# Designing a minibinder against a DUF2442 domain protein

The starting design is a helical minibinder of 86 residues, modelled against a DUF2442 domain-containing protein from Lachnospiraceae. All structures and binding outcomes here come from computation rather than experiment.

Target sequence: MFHTIKSIKPLNDYILLATFTDNTVKIYDVKPLFTTIDAFKSLQHTPGLFEQVKVDVGGYGISWNDYLDLSCDDIREKVIIQDKEKIFKYA

Starting binder sequence: MSELRRALVEVARRMYGEGAGPERVADRALAIIRSMGRLESFLELSTSELARIAREARRSDPEFREIPEEELTAFFKQVRRFLRRQ

A model of the two together, with the target as the first chain:
């Protein structure tokens, strides 16, 4: 069973605000992926690409392009930031 | 069991549950991928190419026809993600 995504909002500093179909809200920091997965470095090196993120149909993931994507589980299961005050900081 | 079949089974189990028969779903999906000549290239397919597989699955298989094309594409994207992590 997947916890599907209802909406995704790119914030400043490579932070994502994800709202799930059960109305859970998560803040996800993409920056650690830059050192662990080379393909994700394109988000740093291609102006505007990070902001182009979209929720996949059905909500099973998010995508920046045909080859660069994350699953809903990747976002749901990584606990990075829980504080709603930090959301305003990155907006 | 091939890496692709294993991925299909695992993703089918997680998306559709044990009641859907994940091994049966995987074998039917594998047959369609094979019929399109995409078995060996599957890991490298773009999302657009995965959508073509979903469309063919829906065209040729009554059970896949019940799944919206975009959701079936998401199934194949999850399989691709599973394989890329191996």
């Amino acid at each position: 069973m997947f916890h599907t995504i209802k909406s995704i909002k790119p914030l400043n500093d490579y932070i994502l605000l994800a709202t799930f179909t059960d109305n859970t809200v998560k803040i996800y920091d993409v920056k650690p992926l830059f050192t662990t997965i080379d393909a994700f470095k394109s988000l740093q090196h291609t102006p505007g690409l990070f902001e182009q993120v979209k929720v996949d149909v059905g909500g099973y993931g998010i995508s920046w392009n045909d080859y660069l994507d994350l699953s809903c589980d990747d976002i749901r299961e990584k606990v990075i930031i829980q504080d709603k005050e930090k959301i305003f900081k990155y907006a | 069991m091939s890496e692709l079949r294993r991925a299909l089974v695992e993703v089918a189990r997680r998306m559709y549950g044990e009641g859907a028969g994940p091994e049966r779903v995987a074998d039917r999906a594998l047959a369609i991928i094979r019929s399109m000549g995409r078995l060996e290239s599957f890991l490298e397919l773009s999302t657009s190419e995965l959508a073509r597989i979903a469309r063919e699955a829906r065209r040729s298989d009554p059970e896949f026809r019940e799944i919206p094309e975009e959701e079936l594409t998401a199934f194949f994207k999850q399989v691709r993600r599973f394989l890329r992590r191996q």

The binder's helix 5 lies across an acidic surface, where Lys77, Arg80, Arg81 and Arg85 form salt bridges with the target's Asp56, Asp69 and Asp74. From helix 1, Arg14 pairs with target Asp73, while Met15 joins Gln78 of helix 5 against the target's Phe2 and Tyr60. Binder residues 46 to 48, leading into helix 3, meet a target loop carrying Asp66 and Tyr67.

Each variant is built from the running best and compared with it. Substitutions always refer to the binder.

## 1. S46P and T47A

For the S46P and T47A variant, the predicted verdict is an improved binder. Pro46, in the loop before helix 3, keeps the serine's packing against target Asp66 and Tyr67. Ala47 gives up the threonine's hydrogen bond to the Asp66 backbone, and the two backbones bond directly instead.

The pose shifts, bringing binder Glu70 and Glu71 onto target Tyr60 while Arg14 loses target Phe2 and Asp73. Proline may steady the entrance to the helix, but neither substitution can be credited alone. Both are carried forward.

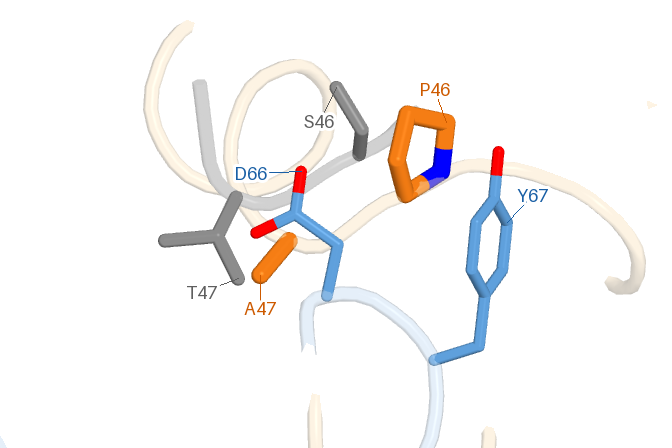
S46P and T47A beside target Asp66 and Tyr67, with old side chains in gray, new ones in orange and target residues in blue. In every panel, a dashed line is a polar contact in that particular model; the text counts only contacts that most of the models share.

## 2. A47V and R84D

In this binder, A47V with R84D is predicted to reduce binding sharply. Ala47 sits against target Asp66, while Arg84 of helix 5 rests on target Ile37 and hydrogen-bonds to the Tyr67 backbone. The variant has no reliable pose, so its contacts cannot be read. A short, negative aspartate plausibly suits this acidic target poorly, though valine may share the blame. Neither is kept.

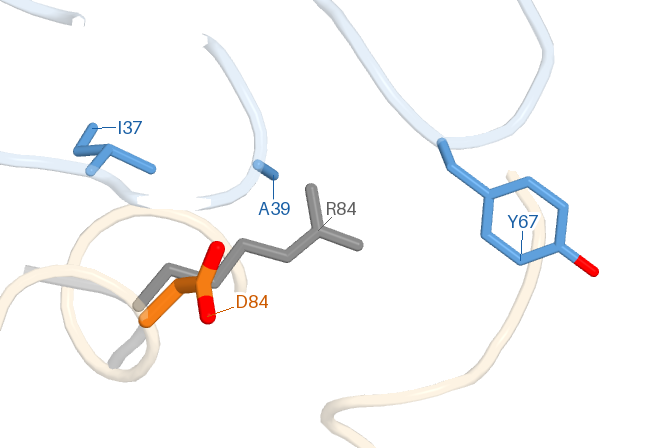
R84D, laid onto the earlier pose, near target Ile37, Ala39 and Tyr67.

## 3. E70R and E71Q

Binding is evaluated for E70R with E71Q, which together hurt it in the prediction. Both helix 5 glutamates lie against target Tyr60, with Glu70 also touching Val57 and Glu71 touching Phe2. After substitution, the binder cannot be placed with confidence. Making it more positive is apparently not enough, even against an acidic target, and the glutamates stay.

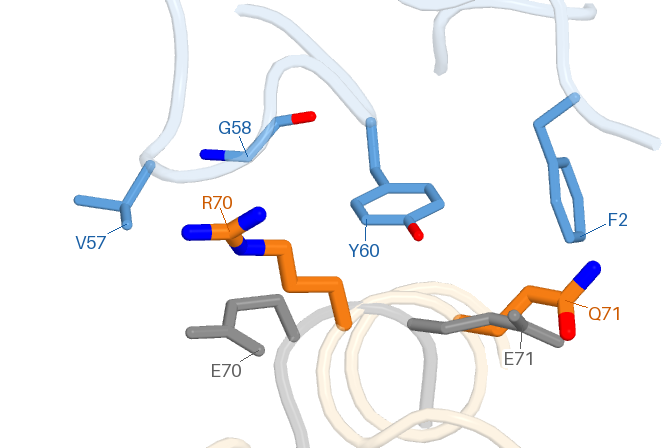
E70R and E71Q, laid onto the earlier pose, near target Phe2, Val57 and Tyr60.

## 4. A47V

A47V renders the binder less potent in the model, and the pose becomes uncertain. Alanine fits against target Asp66 with the backbones hydrogen-bonded; valine may disturb this by adding bulk with no polar group to offer. The loss is smaller than in variant 2, suggesting that R84D does additional harm there. Ala47 stays.

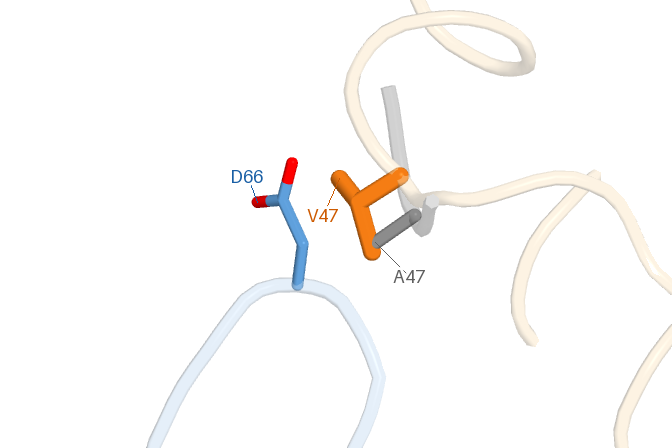
A47V beside target Asp66.

## 5. R84K

Predicted binding with R84K holds about steady. Arginine packs against target Ile37 and bonds to the Tyr67 backbone, whereas lysine only grazes both residues. Those contacts therefore seem to matter little, at least while the positive charge remains. The running best keeps Arg84.

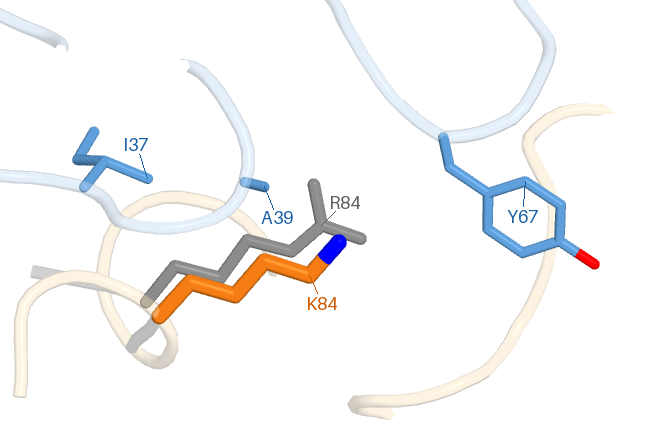
R84K near target Ile37, Ala39 and Tyr67.

## 6. R80K

Predicted affinity after R80K is greatly reduced. Arg80, on helix 5, forms a salt bridge with target Asp69, bonds to the Asp66 backbone and lies against Tyr67. Lysine preserves the charge but yields no dependable pose. The likely difference is arginine's longer reach and flat guanidinium group, which can donate hydrogen bonds in several directions. Arg80 is retained.

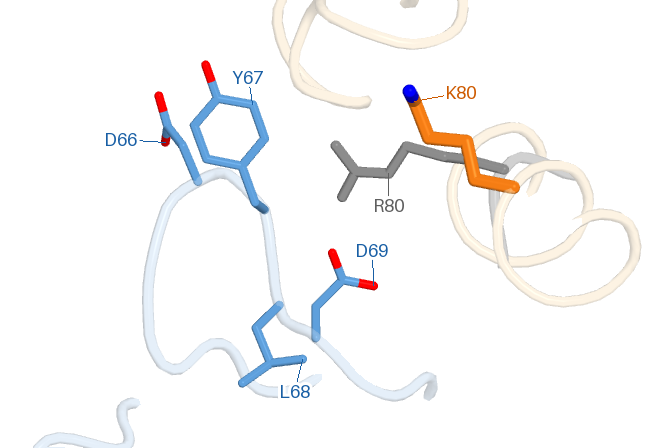
R80K, laid onto the earlier pose, beside target Asp66, Tyr67 and Asp69.

## 7. E70L and K77H

For the E70L and K77H variant, the computed verdict is an impaired binder. Glu70 touches target Val57 and Tyr60, while Lys77 pairs with target Asp56 and packs against Asp69. Histidine is shorter and mostly neutral, so it would probably forfeit the salt bridge. With the pose unresolved, its effect cannot be separated from the leucine's. Both are dropped.

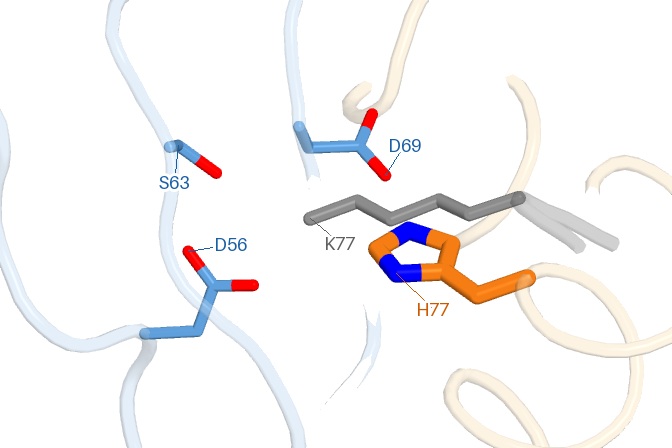
K77H near target Asp56, Ser63 and Asp69.

## 8. P46V and R85E

In this binder, P46V with R85E is expected to weaken binding greatly. Pro46 rests on the target's Asp66 and Tyr67, and Arg85, at the end of helix 5, on its Ile37. No convincing pose emerges. Valine may loosen the loop, and glutamate may be repelled by nearby target Asp74. The running best is unchanged.

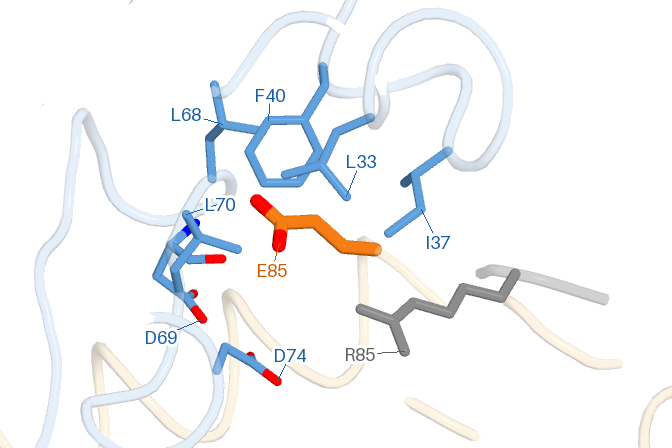
R85E, laid onto the earlier pose, near target Ile37, Asp69 and Asp74.

## 9. L43V

Binding is evaluated for L43V, which helps it in the prediction. Neither leucine nor valine at this loop position makes lasting contact with the target. A few residues away, however, binder Ser48 gains a hydrogen bond to target Asp66. The smaller side chain may act indirectly, by adjusting how the loop presents helix 3. Val43 joins the running best.

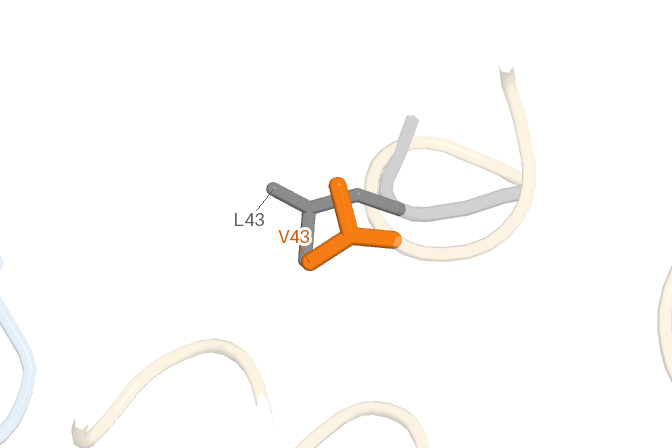
L43V, with no target residue close enough to be drawn.

## 10. A47T and R84F

A47T with R84F renders the binder less potent, according to the model. Thr47 adds hydrogen bonds to target Asp66, while Phe84 keeps the packing on target Ile37 but cannot bond to the Tyr67 backbone.

The pose also shifts. Binder Arg14 engages target Met1, Phe2 and Asp73, but binder Tyr16 and Glu71 leave Phe2, and Glu70 leaves Tyr60. This exchange of contacts does not clearly explain the decline or identify the substitution responsible. The pair is not kept.

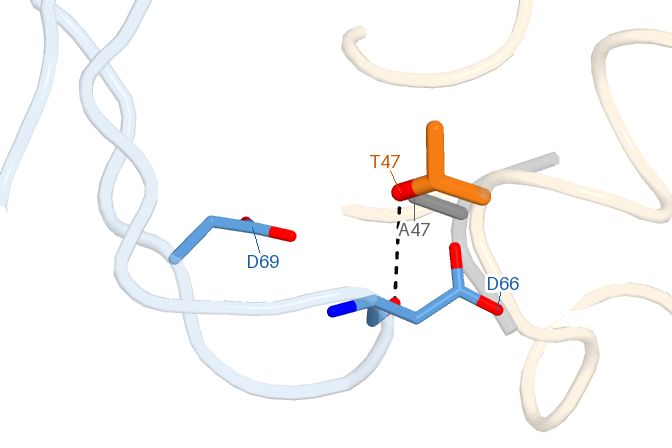
A47T beside target Asp66 and Asp69.

## 11. L39A, Q78V, R84F and R85N

Predicted binding with L39A, Q78V, R84F and R85N improves greatly. In the running best, Gln78 hydrogen-bonds to target Ser71 and Asp74. The pose now shifts, and Val78 packs against target Phe2 and Tyr60, a natural setting for a small hydrophobic side chain. Binder Val11 and Arg14 also close onto Phe2 as Tyr16 and Glu71 leave it.

Phe84 covers target Ile37, without the arginine's bond to Tyr67. Position 85 trades packing on Ile37 for hydrogen bonds from asparagine to target Asp74 and Lys78. Loop position 39 stays clear of the target. Better burial of the aromatic patch is an attractive explanation, but the gain belongs to the group, and all four are carried forward.

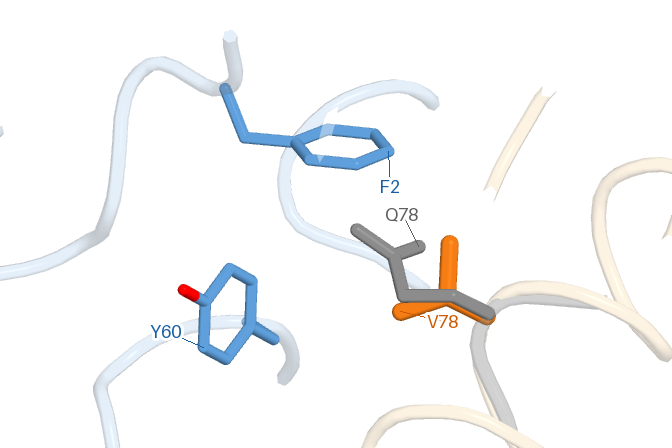
Q78V beside target Phe2 and Tyr60, with the old binder laid onto the new pose.

## 12. E40A

Predicted affinity after E40A is much reduced, although neither residue at this loop position touches the target consistently. Elsewhere, binder Arg81 loses its packing on target Leu70, and Asn85 its bond to target Lys78. These small changes hardly explain so large a loss. Glu40 may support the binder's own structure, and it stays.

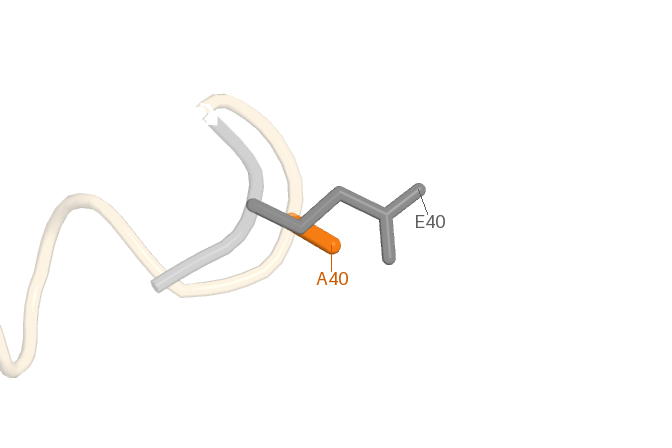
E40A, with no target residue close enough to be drawn.

## 13. M15Y, S48Y, E70M and R81Y

For the M15Y, S48Y, E70M and R81Y variant, the predicted verdict is a severely impaired binder, with no trustworthy pose. All four original residues touch the target: Met15 at Phe2 and Tyr60, Ser48 at Asp66, Glu70 at Val57, and Arg81 at Leu70, Ser71 and Asp74. Three tyrosines could crowd the interface, and replacing Arg81 removes its salt bridge to Asp74. No single cause is isolated, and none of the four is kept.

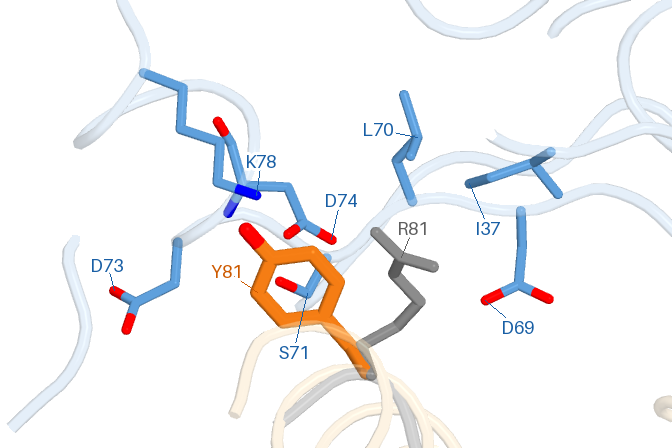
R81Y, laid onto the earlier pose, near target Leu70, Ser71 and Asp74.

## 14. R80M

In this binder, R80M is predicted to reduce binding drastically, leaving the pose undetermined. Methionine is long and flexible but cannot replace the salt bridge to target Asp69. Since lysine also fares badly here, the site appears to need both the charge and the geometry of arginine. Arg80 stays.

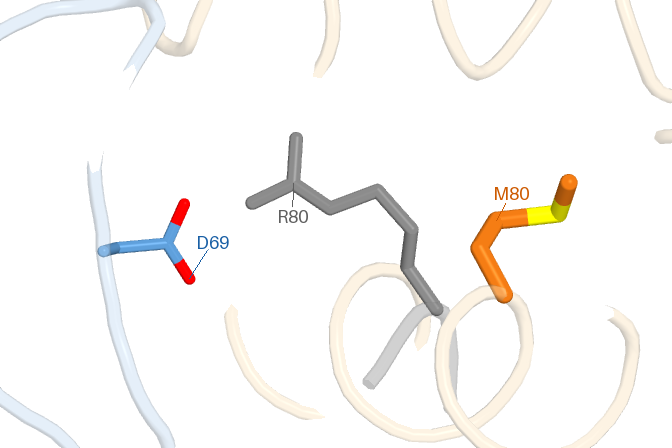
R80M, laid onto the earlier pose, beside target Asp69.

## 15. P46D, A74L, R81L and F84H

Binding is evaluated for P46D, A74L, R81L and F84H, which together hurt it badly in the prediction. Pro46 neighbours target Asp66, where another aspartate risks repulsion. On helix 5, Ala74 lies against target Tyr60 and may have little room to grow. Leu81 cannot pair with target Asp74, and His84 offers target Ile37 a more polar partner. Without a credible pose these remain possibilities, and the set is discarded.

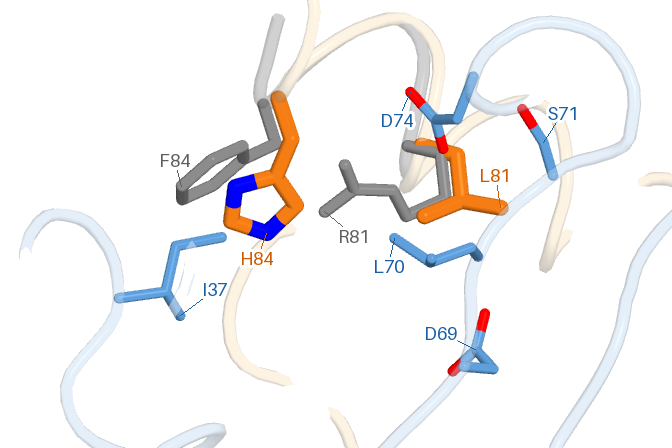
R81L and F84H, laid onto the earlier pose, near target Ile37, Leu70, Ser71 and Asp74.

## 16. A47T

A47T renders the binder more potent in the model. Thr47 preserves the alanine's packing and backbone hydrogen bonds with target Asp66, and its hydroxyl adds a bond to that residue's backbone. Threonine resembles valine in shape, so the contrast with variant 4 suggests that the hydroxyl matters, although the surrounding sequences differ. A47T also appears in variant 10, where a different partner substitution and background accompany a predicted loss. Here it is kept, restoring the starting residue.

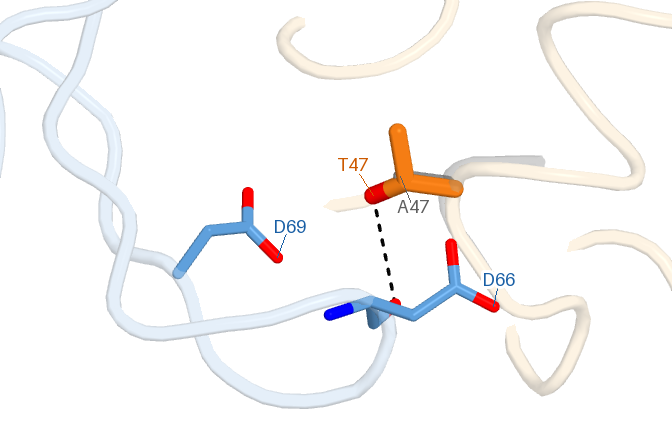
A47T next to target Asp66 and Asp69.

## What the target wants from a binder

Variant 16 is the overall best, with a confidently modelled interface and far better predicted binding than the start. It carries L39A, L43V, S46P, Q78V, R84F and R85N.

Final binder sequence: MSELRRALVEVARRMYGEGAGPERVADRALAIIRSMGRAESFVELPTSELARIAREARRSDPEFREIPEEELTAFFKVVRRFLFNQ

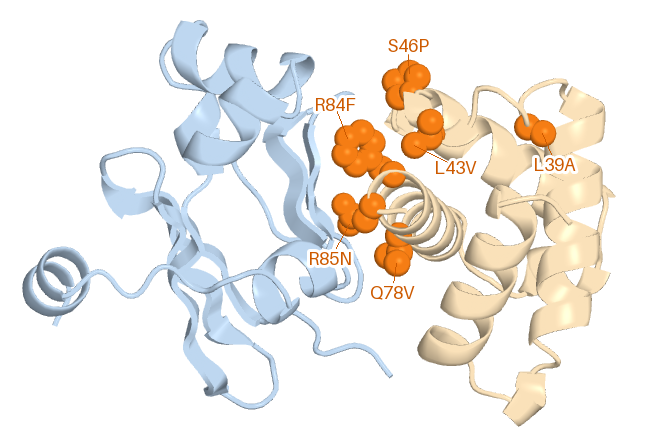
The final complex, with the target in pale blue, the binder in pale orange and side chains that differ from the start as orange spheres.

The predictions favor positive side chains facing the target's aspartates. The clearest case is Arg80 at Asp69, supported by Lys77 at Asp56, Arg81 at Asp74 and Arg14 at Asp73. They also favor hydrophobic cover, with Val11, Met15 and Val78 on the target's Phe2 and Tyr60 patch and Phe84 on its Ile37, although these residues are not tested singly. At the target's Asp66 loop, the preferred arrangement is Pro46 followed by the small hydrogen-bonding residues Thr47 and Ser48. Asn85 supplies a further polar contact to target Asp74.

The predictions argue against lysine or methionine at position 80, valine at 47 and alanine at 40. Evidence from combined substitutions also discourages acidic residues at 46, 84 or 85, replacing Glu70, and removing the charge at 77 or 81. Finally, they favor keeping Glu40 and Val43, which show that residues outside the interface can still shape predicted binding.